The target is the flavin reductase like domain-containing protein from Streptomycetaceae.

Target sequence: MTASTASAAQQTRLARSDGPHGPHGSALRAAFAQLPTGVTVVTTTTAAGPAGATASAVCSLSLEPPLVLLGIGARSQTLERILDSGRFLVNVLPVGASATASAFAAPGTSPEARFTSVPSVPHHPYEGLPALDEALAWVACSVHRTYPGGDHVIVIGHVDHCRHGEGQPLVRHAGRYRRLA

Starting binder: SGYGGRTEDDYLLFGGWGDYRENDSISREEARRRFNEIKRLLRRYLRRHRDLSRQELEELREDFQRLQDSYRNIEREAAQFNVNYRYLRNIATR

Predicted structure:
Amino acid sequence: MTASTASAAQQTRLARSDGPHGPHGSALRAAFAQLPTGVTVVTTTTAAGPAGATASAVCSLSLEPPLVLLGIGARSQTLERILDSGRFLVNVLPVGASATASAFAAPGTSPEARFTSVPSVPHHPYEGLPALDEALAWVACSVHRTYPGGDHVIVIGHVDHCRHGEGQPLVRHAGRYRRLA
Amino acid sequence: SGYGGRTEDDYLLFGGWGDYRENDSISREEARRRFNEIKRLLRRYLRRHRDLSRQELEELREDFQRLQDSYRNIEREAAQFNVNYRYLRNIATR
């Protein structure tokens, strides 16, 4: 039985990935890499200047009230700036923006330096927030609530303003940047 | 496997790993100062905003409880304490 054989092999591979307290981190990453996501950069600004970080853990949450959900590392400096300002902008990235996505995700960089890396990332204000010029959509939010999420924080944002343009989205899947067909 | 073994997908899938603070410690004295600061700010905030709904008051109590819990566990929860502190400070200074 071909289906039975494949199912058994699949179950064996999954079992090898698990430890006594749940799956090993590499197994978790491999599993979630199969879920295609859009790619965003979340931005804010404070007296210290603009700040931003790449995030794929962003989704719409509610229409009434209009809410979004953002998952971001508890130790993120961009999160600190978001909490200091009480506001953030979701910049939905288009196909062709993988260099921007990587720059705002890169380890060992400050949130401000990402805007002035070589080459600089063009941006202008939208609702007082740093809007990336190349984005397909801009969703301006006020921080509504936060909840703990392990080594991350769940940030619930109230959508105060939003805009969109045209274009195709940047997609992340299976460890690669991709485009829609 | 190096130091933690994080990959680009960690930074993209879970967000915020790339710009984290390596050293997130806070002295017990500073944590106490911040905790007491929030208590003062929230008392003032509640005097200024007497029209909060029951739901809003319950949520604020839950947020304060999270601050208190992370303060009590500061050696392991310094990052979460910082998040709770900054969130409540922003709310309470409006």

All structures and binding effects described here are predicted by computation, not measured.

What does N23→D/V83→F do to the starting binder, our first parent sequence? The variant ranks far worse and has no reliable bound pose. Binder N23 has no lasting contact, but V83, on the third helix, nestles against target A74, L83 and V153. Phenylalanine may be too bulky there, though the two changes are not tested separately.

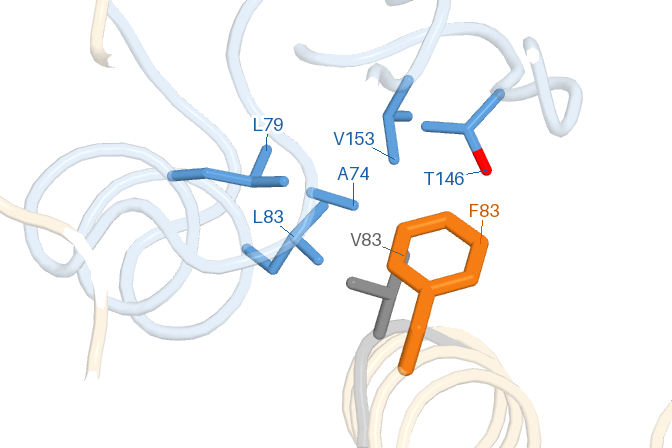
V83→F near target A74, L83 and V153, with the old side chain gray, the new one orange and target residues blue. Each close-up shows one of several predicted models, with close polar atoms joined by dashes; the text goes by what most predictions agree on, which may be fewer bonds.

How does R21→D/R86→I fare? It is predicted to be strongly deleterious. Binder R21, in a loop, and R86, on the third helix, form salt bridges with target E80 and D84 respectively. Both bridges disappear, as do R21's backbone hydrogen bonds to target R75, although I86 still rests against target E80 and L83. This acidic patch probably favors positive partners.

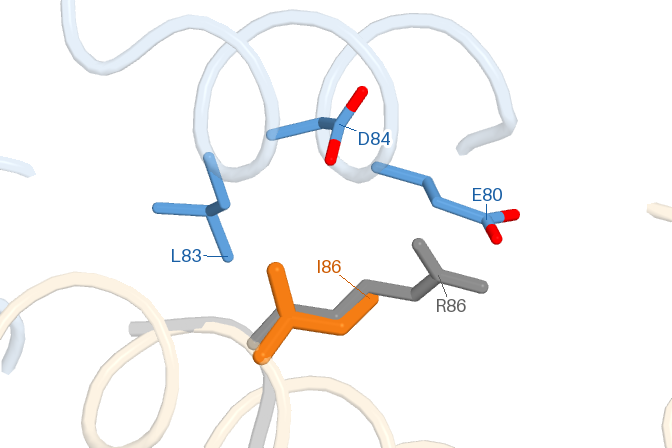
R86→I beside target E80, L83 and D84.

What about D24→R/R86→P? This variant also ranks far worse, and cannot be placed with confidence. Binder position 24 lies against target R75, where another arginine could be repelled. Proline cannot replace R86's salt bridge to target D84 and tends to break helices. Either change could be responsible.

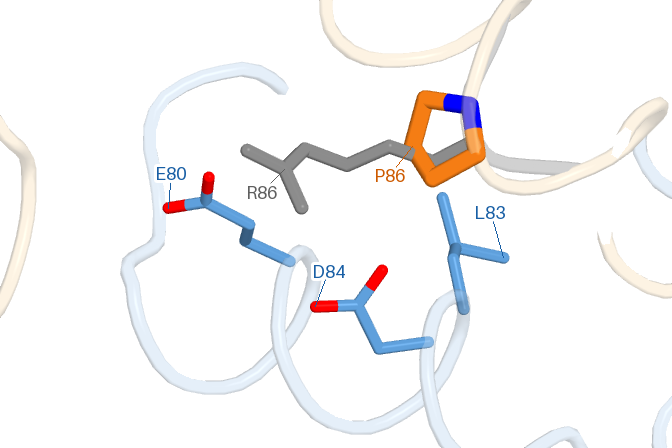
R86→P beside target E80, L83 and D84.

How does L13→Y/D19→Q/R21→W compare with the parent sequence? It ranks worse. On the binder's first helix, Y13 trades contact with target F32 for A33 and a hydrogen bond to the G175 backbone. The likelier damage is in the binder's loop: Q19 loses aspartate's hydrogen bonds to target S76, Q77 and T78 and its salt bridge to R114. Binder W21 lies against target R75 and Q77 but has no charge to pair with E80.

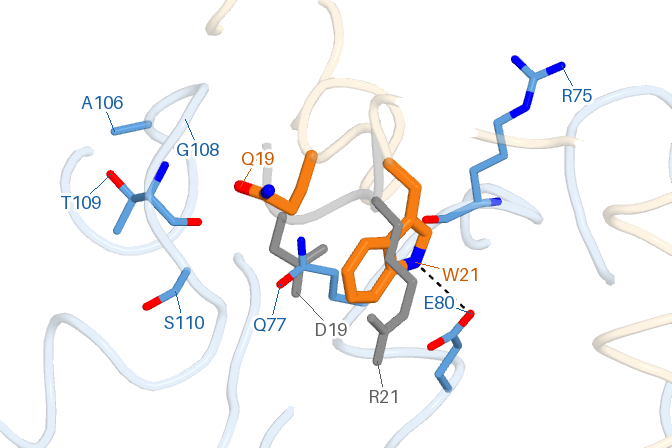
D19→Q/R21→W near target R75, Q77, E80 and G108.

What follows from F14→E/D63→T/R66→T? The predicted effect is strongly deleterious, leaving no dependable pose. Glutamate puts a charge where the binder's loop residue F14 meets target L28 and H152. On the third helix, threonines replace D63, which pairs with target R145, and R66, which touches target Y147 and P148. Any relief of repulsion between binder R66 and target R145 seems to be outweighed.

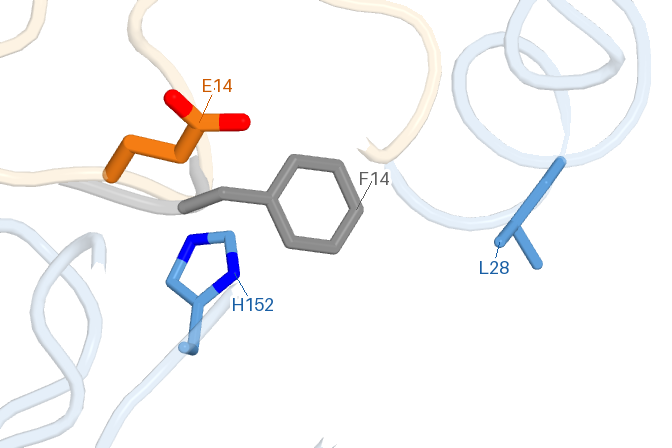
F14→E beside target L28 and H152.

Where does G16→N/E59→Y land? It ranks better and becomes the parent sequence. In the binder's loop, N16 reaches target A53, whereas glycine only grazes the surface. On the third helix, Y59 stays against target R145 without the old salt bridge; an aromatic ring can suit arginine's flat, charged end. Binder G15 loses its backbone hydrogen bond to target G73, and binder D19 its salt bridge to target R114, so the contacts do not clearly explain the gain.

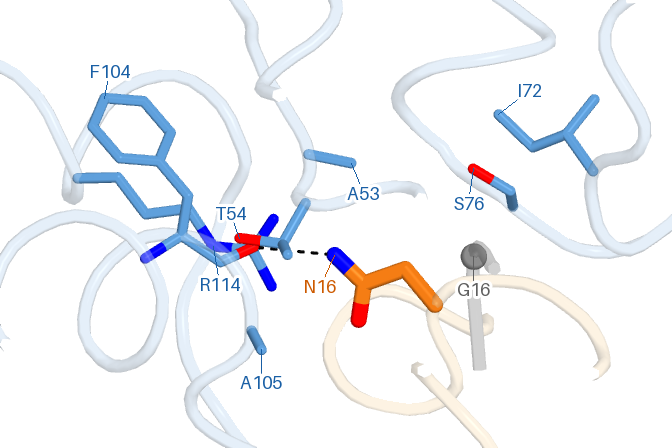
G16→N among target A53, T54, I72 and S76.

What is the effect of D10→Q/L12→I/G15→Y? It is predicted to be neutral, and the parent sequence stays. In the binder's loop, Y15 gains packing against target L28, R29 and H152. Meanwhile, the first helix loses salt bridges to target R29 and R172, and position 12 loses its backbone hydrogen bond to target S56. The gains and losses may cancel.

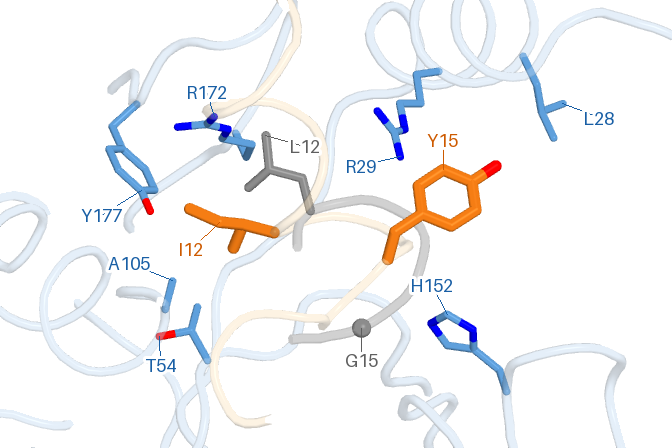
L12→I/G15→Y near target L28, R29, H152 and R172.

How does the binder respond to F14→I/Q80→N/R94→V? It ranks worse. Binder I14 touches target H152 but gives up phenylalanine's contacts with target L28 and R29. On the third helix, the shorter N80 no longer rests on target P148. The binder's terminal R94 hardly engages the target, so lost packing at the other two positions is the likelier cause.

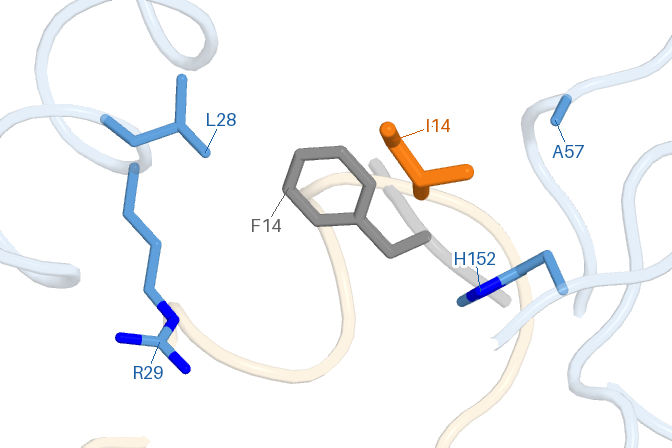
F14→I near target L28, R29 and H152.

What happens with Y3→F/E22→W/Y87→D? The variant ranks far worse, and its placement is uncertain. In the parent sequence, loop residue Y3 touches target P107, and binder E22 only brushes target R75. Binder Y87, on the third helix, covers target L83, V143, R145 and T146 and hydrogen-bonds to the H144 backbone. A small, charged aspartate probably cannot fill that role.

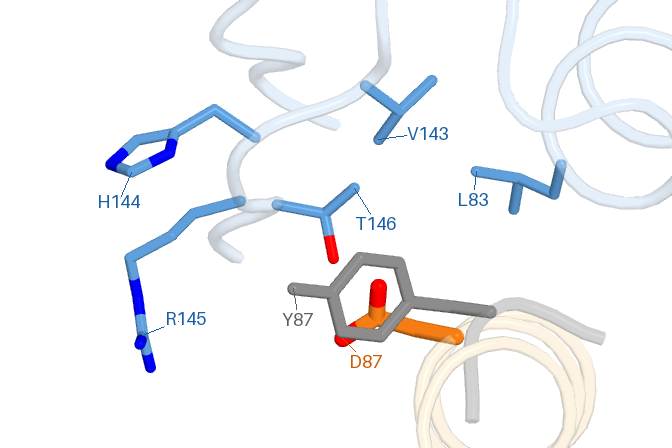
Y87→D beside target L83, V143, H144, R145 and T146.

And L13→R/N16→G/Y20→R? This set is predicted to be beneficial and is carried forward. Binder R13 keeps leucine's contact with target F32 and adds hydrogen bonds to the backbone of target F32 and L35. Arginine suits such a site, with a long stem for packing and a tip that donates hydrogen bonds. With glycine restored at 16, binder G15 regains its bond to target G73, while binder R20 retains only the contact with target R75. No single change can be credited.

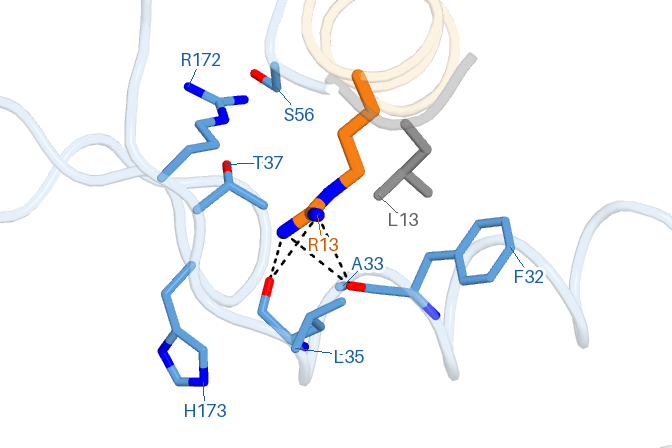
L13→R among target F32, A33, L35 and R172.

How does F14→T/D19→H/N90→A turn out? It ranks far worse than the new parent sequence, with no trustworthy pose. Threonine removes the binder ring lying against target F32 and H152, and histidine probably fits poorly into aspartate's hydrogen bonds with target S76 and T78. On the third helix, alanine cannot reproduce N90's hydrogen bond to the target D84 backbone.

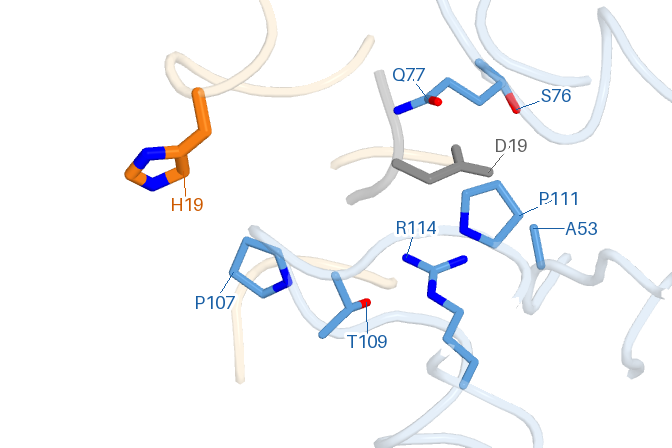
D19→H, laid onto the parent sequence's pose, near target S76, Q77 and R114.

What comes of Y11→E/D19→N/E62→N? The prediction is strongly deleterious. Binder N19 preserves most of aspartate's hydrogen bonds, although it lacks the negative charge near target R114. On the first helix, E11 loses tyrosine's packing against target A105 and P107; on the third, N62 loses a salt bridge to target R145. The penalty therefore need not come from position 19.

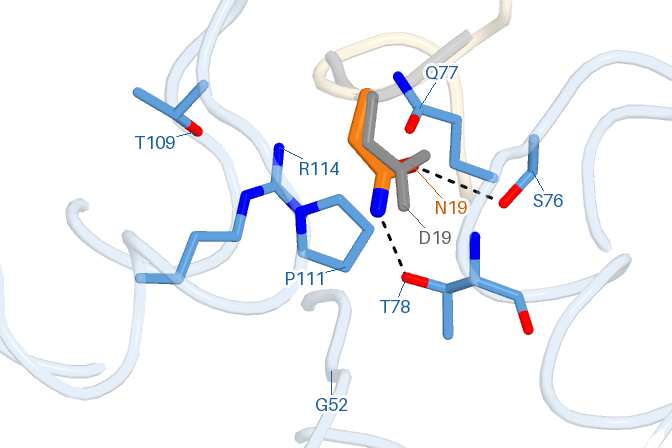
D19→N beside target S76, Q77, T78 and R114.

Where does E8→T/D24→E/Y59→S stand? It ranks worse. Binder position 8 makes only glancing contact either way. The longer E24 loses aspartate's salt bridge to target R75 and approaches the like charge of target E80, which also loses its pairing with binder R86. Binder S59 hydrogen-bonds to target R145 in place of tyrosine's packing. Both repulsion and lost packing may contribute.

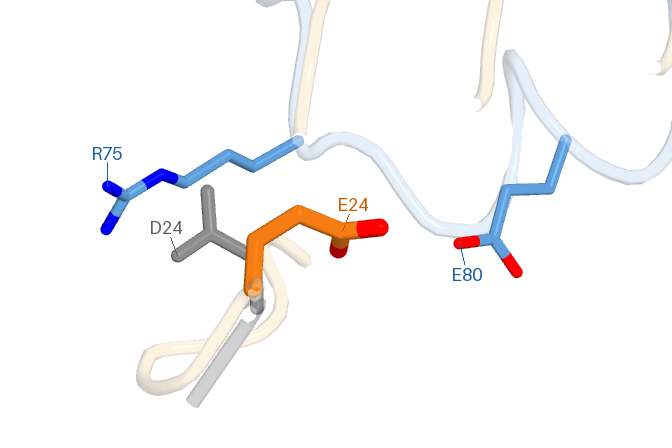
D24→E near target R75 and E80.

What does R6→Y/L12→I/D24→N bring? The variant ranks better and takes over as the parent sequence. In the binder's opening loop, Y6 settles against target H21, whereas arginine only skims target R29. Binder I12 keeps contact with target S56, R172 and Y177 but drops A105, and binder N24 stays against target R75 without a salt bridge. The new aromatic contact is a plausible but unisolated source of the gain.

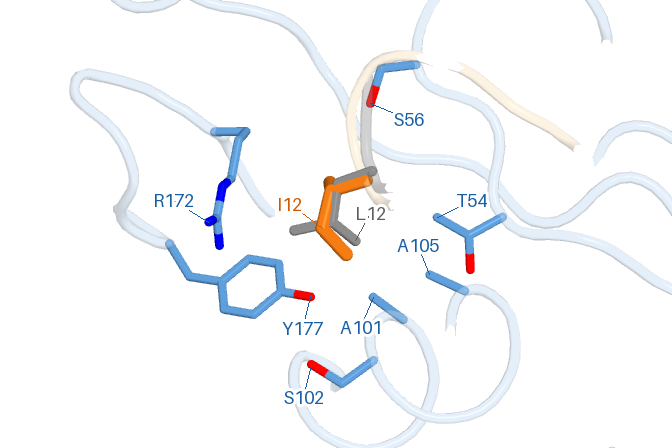
L12→I among target S56, A105, R172 and Y177.

How does Y3→F/G16→Y/Q80→L perform? It is predicted to be strongly deleterious. Binder F3 and L80 keep their contacts with target P107 and P148 respectively. Binder Y16, however, leaves glycine's place near target T54 and I72 and merely brushes target D151 and H152, while binder G15 loses its backbone bond to target G73. Since asparagine is tolerated at 16, the much larger ring may be displacing the loop.

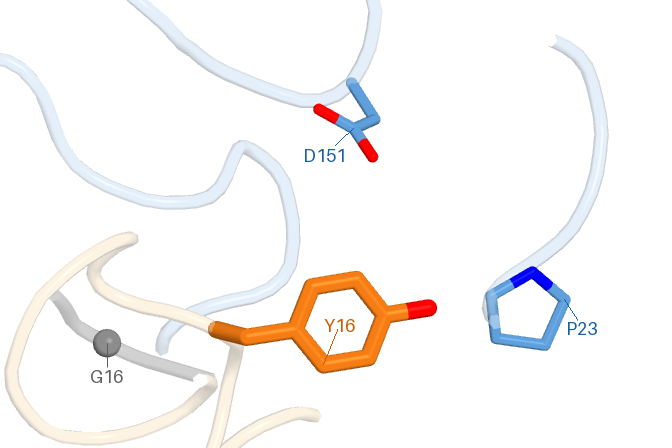
G16→Y, with the old binder laid onto the new pose, near target P23 and D151.

The best design overall carries R6→Y/L12→I/L13→R/Y20→R/D24→N/E59→Y and ranks far better than the start, with a confidently predicted interface.

Final binder: SGYGGYTEDDYIRFGGWGDRRENNSISREEARRRFNEIKRLLRRYLRRHRDLSRQELEYLREDFQRLQDSYRNIEREAAQFNVNYRYLRNIATR

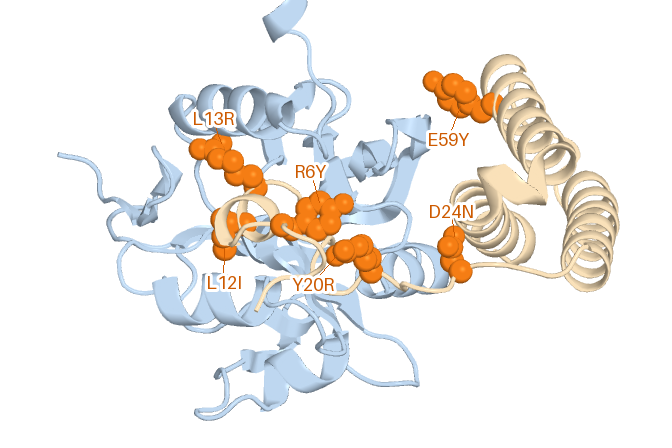
The final complex, with the target pale blue, the binder pale orange and side chains that differ from the start as orange spheres.

The predictions favor a binder that engages this target through its first helix, the following loop and its third helix. Because the changes come in groups, preferences at single positions are inferences. In and before the first helix, they favor aromatic residues at 6 and 11, leucine or isoleucine at 12, and arginine at 13 to reach the target backbone. The loop does best with phenylalanine at 14, a small residue at 16, and aspartate at 19 facing target S76, T78 and R114.

The target's acidic E80 and D84 suit arginines at binder 21 and 86, while target R145 suits tyrosine at 59 and acids at 62 and 63. A compact valine at 83 and a tyrosine at 87 cover the neighboring surface. The predictions disfavor bulky rings at 16 or 83, proline within the third helix, acids close to target E80, and removal of the rings at 11, 14 or 87.